Client: The target is a GrpB family protein: MKFLSPDKYQQHCNARFDYYLIQVGRLLPTARVEHVGSSSIPGTISKGDLDILVGVEAHELEASVRVLLTLGFQEKKNTLRTRELCMLESTSEDVAFQVVAIGSEFECFLGFRDRLRAFPDLVIQYNELKKSCEGLSHDEYREKKSTFIEHVLTQALIG

The starting design is a 64-residue minibinder: MFSRAFRRILYAIIKGAAPLVPPSEVRIARELIRRDPDVRREYRRLKKAFRLIRRAVAALEQAD

Co-folded model of the target and the binder:
Amino acid sequence: MKFLSPDKYQQHCNARFDYYLIQVGRLLPTARVEHVGSSSIPGTISKGDLDILVGVEAHELEASVRVLLTLGFQEKKNTLRTRELCMLESTSEDVAFQVVAIGSEFECFLGFRDRLRAFPDLVIQYNELKKSCEGLSHDEYREKKSTFIEHVLTQALIG
Amino acid sequence: MFSRAFRRILYAIIKGAAPLVPPSEVRIARELIRRDPDVRREYRRLKKAFRLIRRAVAALEQAD
């Protein structure tokens, strides 16, 4: 697994986010559309994918998913799927929608982003974790990533 | 208001990581959960939050 420095990918992701902000805003005018994930966090290394949070009322989630499929997206297989969370992936580029219910625990994408934006030491730790996982199995990377994510979210809870 | 260190002890108990904390601190924390209603309220708050954090971690890991 190889990670790009932010100057190699973040400008492109910002431009693609601006495009999807417009497209989603036309189709779902009341949705909360936010740039999330590594590409939204200055200084973060990444594979170069774009993650977009689409926040809707829980009762609108299923209809909103159907609308977003018309943009060339599909439900991402083998991911957590609930009445309050649906992960979509583009069929043509490395872009994902995280469709979440406003007020649910899945607003965690915003909390994680906001913590890393506010605390540069966390970005350094995240980048070092990613670099240490070059050459590791996918499962080993997932476990280390889960531990780091829990650390970030509990730091916000506990202080 | 509880200190950060004390909240970390409570959280360690909740997630099953009590062996990683000095035993005297765990004993004190468990006794306070039993005896002190304010500590018990904070313990319950952290316990509810832990359940939600586990789901959040799964979502963030699978998306990134």
């Amino acid at each position: 697994m190889k990670f790009l420095s932010p100057d190699k990918y973040q400008q492109h992701c910002n431009a693609r986010f601006d495009y999807y902000l417009i497209q989603v805003g036309r189709l779902l005018p009341t949705a909360r559309v936010e740039h999330v994930g590594s590409s939204s966090i200055p200084g973060t290394i990444s594979k170069g994918d774009l993650d977009i949070l689409v926040g809707v009322e829980a009762h609108e989630l299923e209809a909103s998913v159907r609308v977003l499929l018309t943009l060339g997206f599909q439900e991402k297989k083998n991911t957590l799927r609930t009445r309050e969370l649906c992960m979509l992936e583009s069929t043509s580029e490395d872009v994902a929608f995280q469709v979440v219910a406003i007020g649910s625990e899945f607003e965690c994408f915003l909390g994680f982003r906001d913590r890393l934006r506010a605390f540069p030491d966390l970005v350094i730790q995240y980048n070092e974790l990613k670099k240490s996982c070059e050459g590791l199995s996918h499962d080993e990377y997932r476990e280390k990533k889960s531990t780091f994510i829990e650390h970030v979210l509990t730091q916000a809870l506990i202080g | 208001m509880f200190s950060r260190a004390f909240r970390r002890i409570l959280y360690a108990i909740i997630k099953g990581a009590a062996p990683l904390v000095p035993p005297s601190e765990v004993r004190i924390a468990r006794e306070l959960i039993r005896r002190d209603p304010d500590v018990r309220r904070e313990y319950r708050r952290l316990k509810k939050a832990f359940r939600l954090i586990r789901r959040a971690v799964a979502a963030l890991e699978q998306a990134d």

Where does it sit?

Consultant: Binder helix 3 lies along target Phe106, Phe109, Phe112 and Ile149, while helix 1 meets the target's C-terminal end. All structures and binding effects here are computed rather than measured.

Client: I'll give edits on the binder and their contact partners on the target. In helix 3, Arg55 salt-bridges Glu105 and Ala58 grazes Leu80. How does p.Arg55Glu with p.Ala58Ser fare?

Consultant: About equally in the prediction, so the start remains the incumbent, our running best. Ser58 still grazes Leu80, and Glu55 faces Glu105's like charge, suggesting the bridge is dispensable.

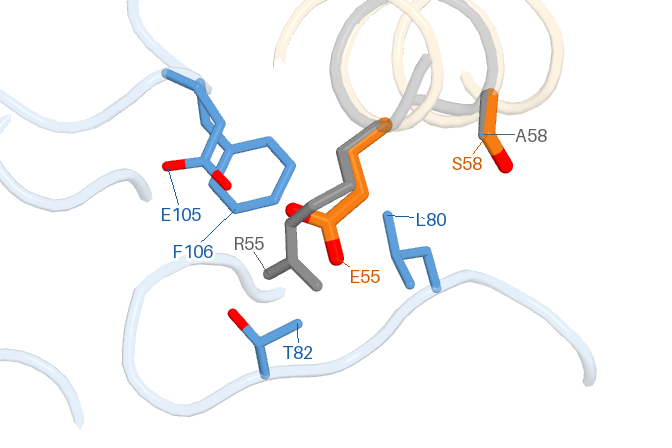
Edits p.Arg55Glu and p.Ala58Ser near target Leu80 and Glu105, with old side chains gray, new ones orange and target residues blue. The close-ups each come from a single predicted structure, whose polar contacts are dashed; only those that persist from model to model count as bonds in the text.

Client: In helix 3, Leu46 touches Leu157 and Glu61 salt-bridges Arg142. How do p.Leu46Gln and p.Glu61Ser affect the favourability of binding?

Consultant: It is predicted to hold steady, so the incumbent stays. Gln46 meets Ile158 and Ser61 hydrogen-bonds to Ser146, perhaps offsetting the lost contacts.

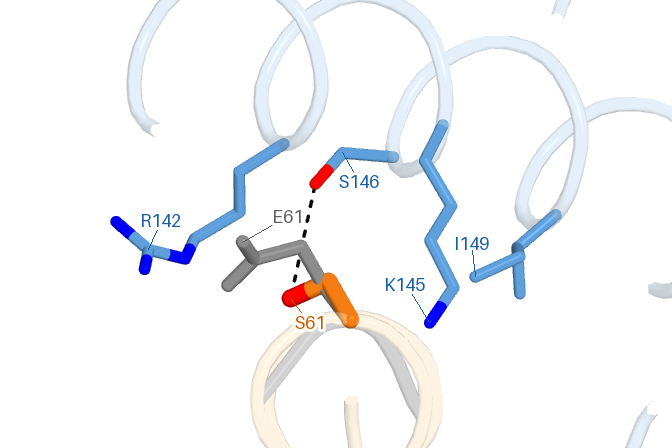
Edit p.Glu61Ser near target Arg142, Lys145 and Ser146.

Client: Lys15 in helix 1 pairs with Glu150; Ala63 in helix 3 touches Gln98 and Phe109. Are p.Lys15Arg and p.Ala63Met likely to strengthen binding?

Consultant: No, they are predicted to be neutral, and neither is kept. Arg15 preserves the salt bridge, while Met63 also reaches Gly37 and Asp51 without evident benefit.

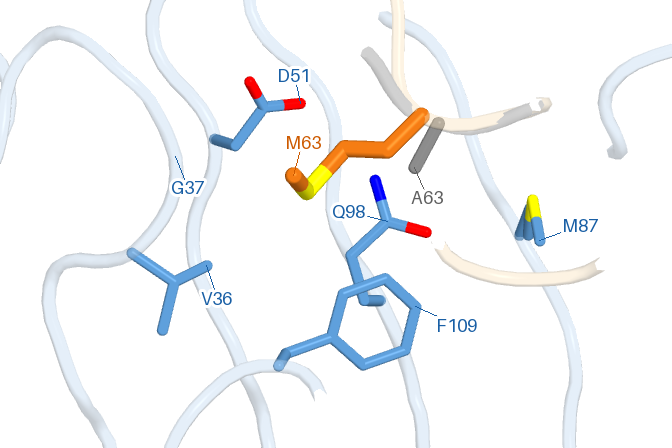
Edit p.Ala63Met near target Gly37, Asp51, Gln98 and Phe109.

Client: In helix 3, Ile53 contacts Leu153, Thr154 and Leu157; Leu60 nestles among Cys108, Phe109, Phe112 and Ile149. How would you classify binding with p.Ile53Tyr and p.Leu60Lys?

Consultant: Greatly decreased in the model, so both are dropped. Tyr53 keeps the same partners, while Lys60 loses Cys108. Placing a charge in that hydrophobic pocket is the likely cost, though neither edit is isolated.

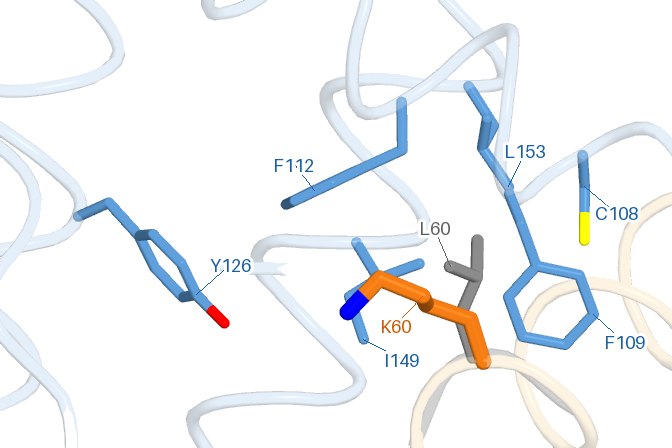
Edit p.Leu60Lys near target Cys108, Phe109, Phe112 and Ile149.

Client: Arg4 in helix 1 hydrogen-bonds to Gly159's backbone. Is p.Arg4Lys tolerated?

Consultant: Yes, with predicted affinity about unchanged, and the incumbent stands. Lys4 touches Gly159 without the hydrogen bond, which therefore seems to matter little.

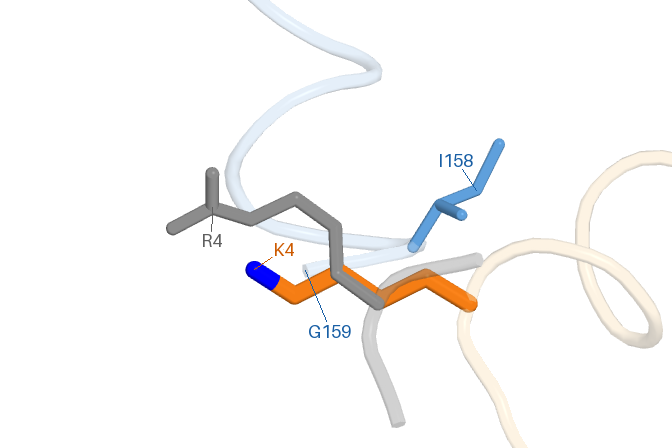
Edit p.Arg4Lys near target Ile158 and Gly159.

Client: How does p.Ile53His with p.Ala63Gly fare, replacing the isoleucine against Leu153, Thr154 and Leu157 and the alanine against Gln98 and Phe109?

Consultant: It is predicted to fare worse and is discarded. His53 loses Thr154, and Gly63 trades its packing for a backbone hydrogen bond to Gln98. Reduced hydrophobic contact at either position could be responsible.

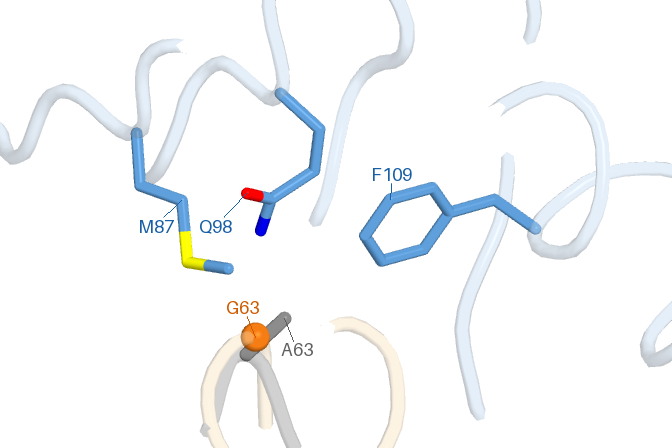
Edit p.Ala63Gly near target Met87, Gln98 and Phe109.

Client: Ala59 in helix 3 rests against Phe106 and Phe109. What does p.Ala59Val do to the favourability of binding?

Consultant: It goes up in the prediction, making this variant the incumbent. Val59 adds Leu85, Met87 and Cys108, so its branched side chain probably fills hydrophobic space that alanine leaves empty.

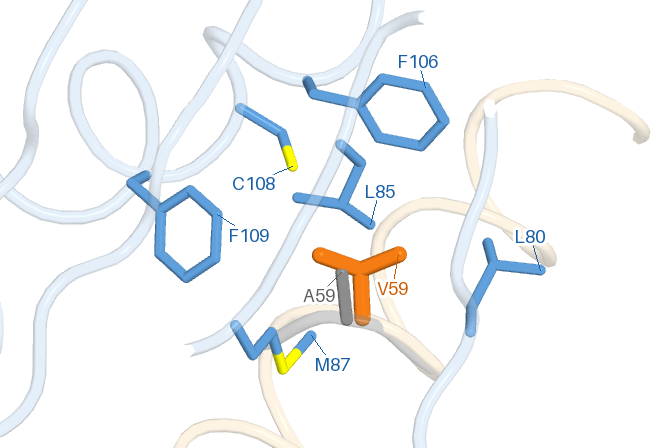
Edit p.Ala59Val near target Leu85, Met87, Phe106 and Phe109.

Client: Tyr11 in helix 1 hydrogen-bonds to Thr154 and lies against Leu157 and Ile158. Is p.Tyr11Arg likely to strengthen binding?

Consultant: No, it is expected to weaken it, so tyrosine stays. Arg11 loses Leu157 and the hydrogen bond. An aromatic ring plausibly covers this largely nonpolar patch better than a flexible, charged chain.

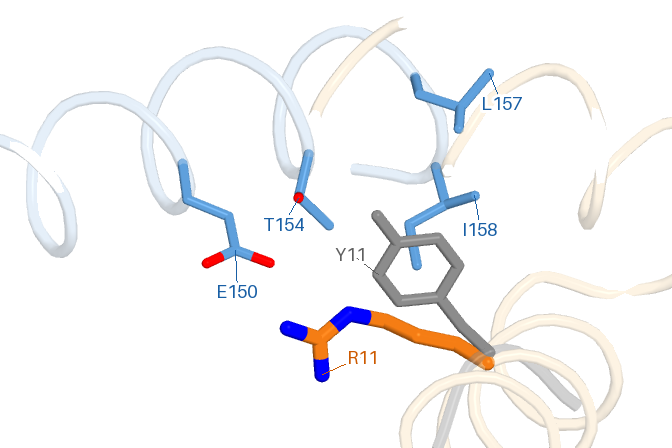
Edit p.Tyr11Arg near target Thr154, Leu157 and Ile158.

Client: Arg7 in helix 1 grazes Ile158. Gln62 in helix 3 touches Thr79 and Met87 and hydrogen-bonds with Lys76 and Leu80. How would you classify binding with p.Arg7Lys and p.Gln62Arg?

Consultant: Increased, as modelled, and both join the incumbent. Lys7 settles against Ile158, while Arg62 hydrogen-bonds to Asn78's backbone, despite approaching positively charged Arg142. Either new contact could explain the gain.

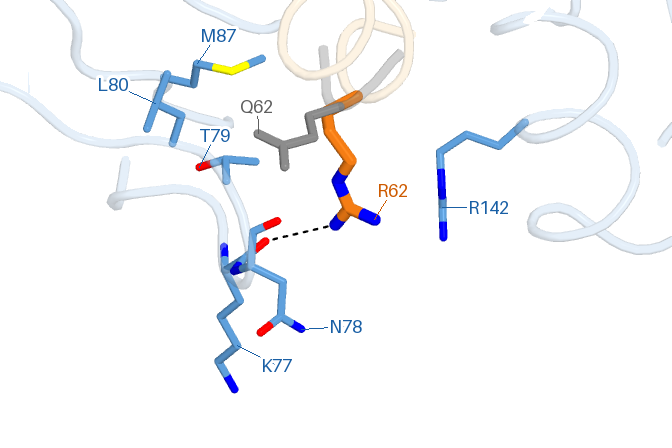
Edit p.Gln62Arg near target Asn78, Thr79 and Arg142.

Client: Phe50 in helix 3 only brushes Glu150. Is p.Phe50Thr tolerated?

Consultant: No, predicted affinity is lost, so phenylalanine stays. Thr50 has no lasting target contact, and binder Tyr11 loses Leu157. Direct contacts hardly explain this; the ring may brace its neighbours, or threonine may suit the helix poorly.

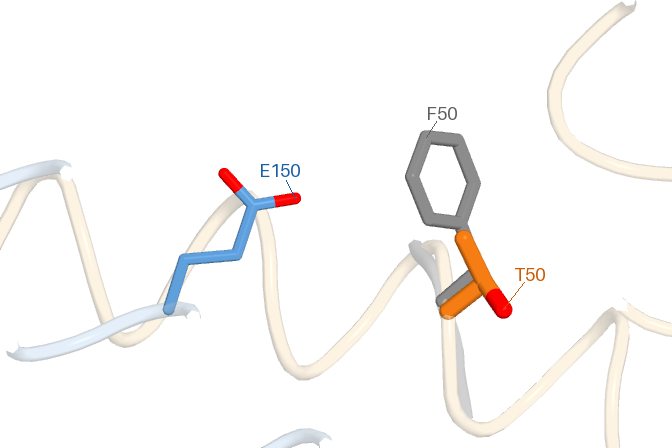
Edit p.Phe50Thr near target Glu150.

Client: In helix 3, Leu52 touches Glu105, and Val59 meets Leu80, Leu85, Phe106 and Phe109. How does p.Leu52Arg with p.Val59Tyr fare?

Consultant: Far worse in the prediction, so neither is kept. Arg52 salt-bridges Glu105 and Tyr59 hydrogen-bonds to Gln98, but binder Lys15 and Arg62 lose their bonds to Glu150 and Lys76. Tyrosine may crowd the pocket and shift the binder, though arginine could share the blame.

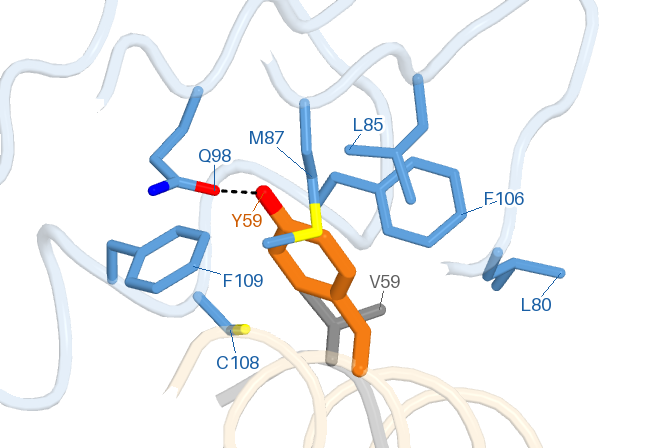
Edit p.Val59Tyr near target Leu85, Met87, Gln98 and Phe109.

Client: In helix 3, Arg45 skims Leu157, and Arg62 contacts Lys76, Asn78, Thr79 and Arg142. How do p.Arg45Asn and p.Arg62Lys affect favourability?

Consultant: Computed binding is essentially unaffected, and the incumbent holds. Asn45 has no stable partner, and Lys62 keeps all but Asn78, suggesting that hydrogen bond is not essential.

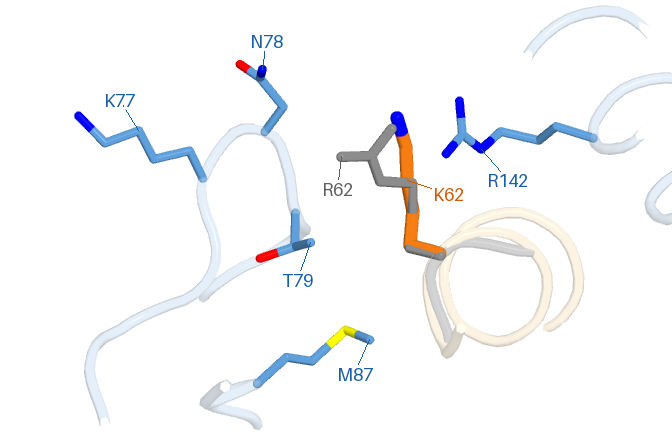
Edit p.Arg62Lys near target Asn78, Thr79 and Arg142.

Client: Tyr11 covers Thr154, Leu157 and Ile158; Val57 in helix 3 touches Ser146, Ile149 and Glu150. Are p.Tyr11Asp and p.Val57Gln likely to strengthen binding?

Consultant: No, they are predicted to weaken it and are set aside. Asp11 retains only Ile158, while Gln57 hydrogen-bonds to Ser146. Losing the ring is a plausible cause, as with p.Tyr11Arg, but glutamine's share is unknown.

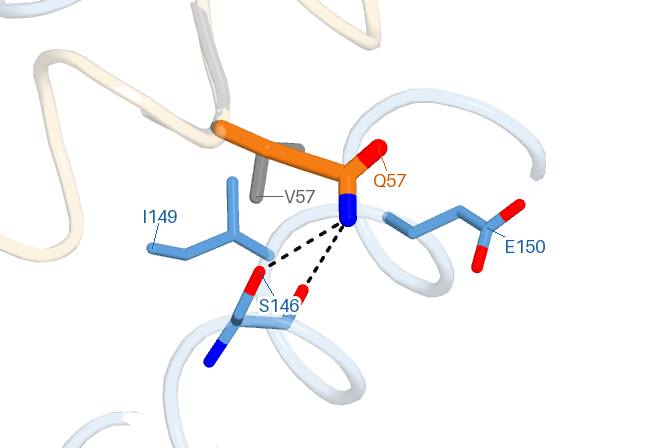
Edit p.Val57Gln near target Ser146, Ile149 and Glu150.

Client: Arg55 salt-bridges Glu105; Ala63 touches Phe109 and bonds through its backbone to Lys145. How would you classify binding with p.Arg55Gln and p.Ala63Tyr?

Consultant: Decreased in the model, so the incumbent remains. Gln55 scarcely reaches Glu105, and Tyr63 gains Thr79 and Met87 but loses the Lys145 bond. Since an earlier variant tolerates losing the bridge, tyrosine's rigid bulk is the likelier cause.

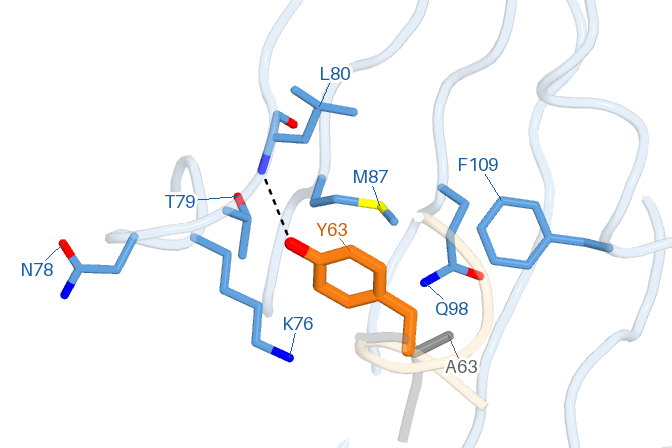
Edit p.Ala63Tyr near target Thr79, Met87 and Phe109.

Client: Ala49 in helix 3 touches Leu157. Asp64, in the binder's tail, salt-bridges target Lys47 but lies near target Asp49. Are p.Ala49Gly and p.Asp64Tyr tolerated?

Consultant: Yes, and predicted affinity even improves, so both join the incumbent. Gly49 only grazes Leu157. Tyr64 lodges among Val36, Gly37, Ile41, Phe109, Phe112 and Arg113; its hydroxyl bonds to the Gly37 and Phe109 backbones, and its backbone to Ser38 and Tyr126. Filling this largely hydrophobic pocket probably explains the gain, although the edits come together.

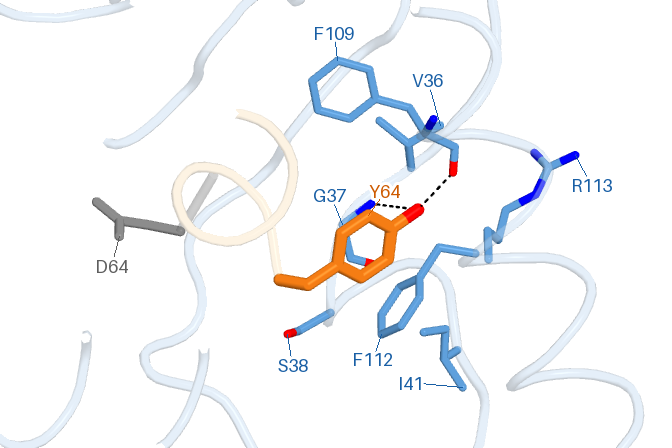
Edit p.Asp64Tyr near target Val36, Ile41, Phe109 and Phe112, with the old binder laid onto the new pose.

Client: With Tyr64's hydroxyl bonded to Gly37 and Phe109, how does p.Tyr64Phe fare?

Consultant: About equally in the prediction, so tyrosine stays. Phe64 keeps the packing and its backbone bonds, suggesting the ring matters more than the hydroxyl.

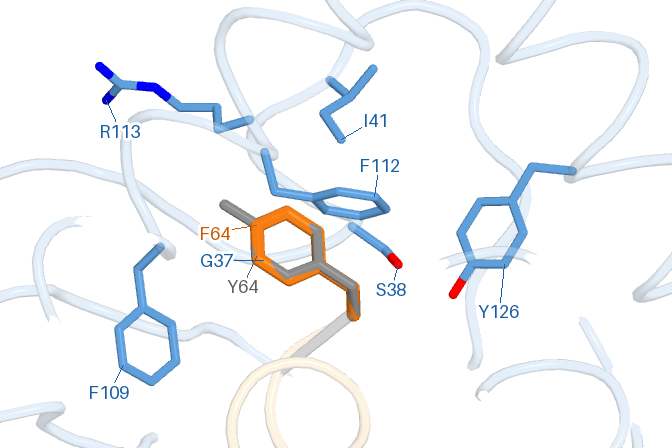
Edit p.Tyr64Phe near target Gly37, Ile41, Phe109 and Phe112.

Client: Which design is best overall?

Consultant: The one carrying p.Arg7Lys, p.Ala49Gly, p.Ala59Val, p.Gln62Arg and p.Asp64Tyr. It is predicted to bind far better than the start, with a confidently modelled interface: MFSRAFKRILYAIIKGAAPLVPPSEVRIARELIRRDPDVRREYRRLKKGFRLIRRAVAVLERAY

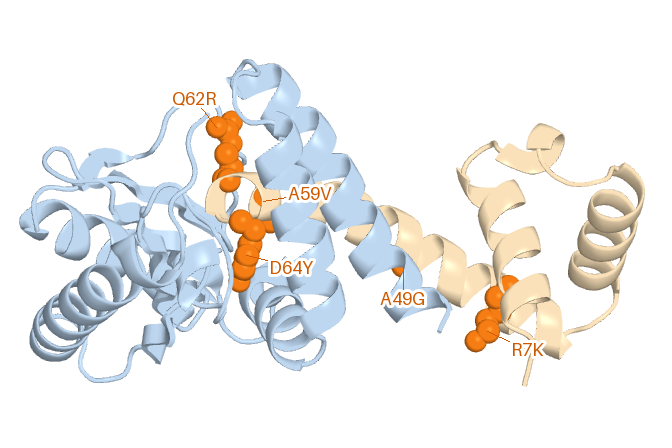
The final complex, with the target pale blue, the binder pale orange and side chains differing from the start as orange spheres.

Client: What does this target want from a binder?

Consultant: The predictions favor hydrophobic side chains sized to the pockets around target Phe109: valine at binder position 59, leucine at 60 and an aromatic ring at 64. Along the target's C-terminal helix, they favor keeping binder Tyr11 and Ile53, plus Phe50 despite its scant contact. Binder position 62 accepts arginine or lysine and 63 alanine or methionine, while the polar bonds from 4, 55 and 61 appear negotiable.

They disfavor replacing Tyr11 with a charged residue. On the less certain evidence of paired edits, they also disfavor histidine at 53, lysine at 60, tyrosine at 59, and glycine or tyrosine at 63. A snug nonpolar fit seems to count for more here than extra salt bridges or hydrogen bonds.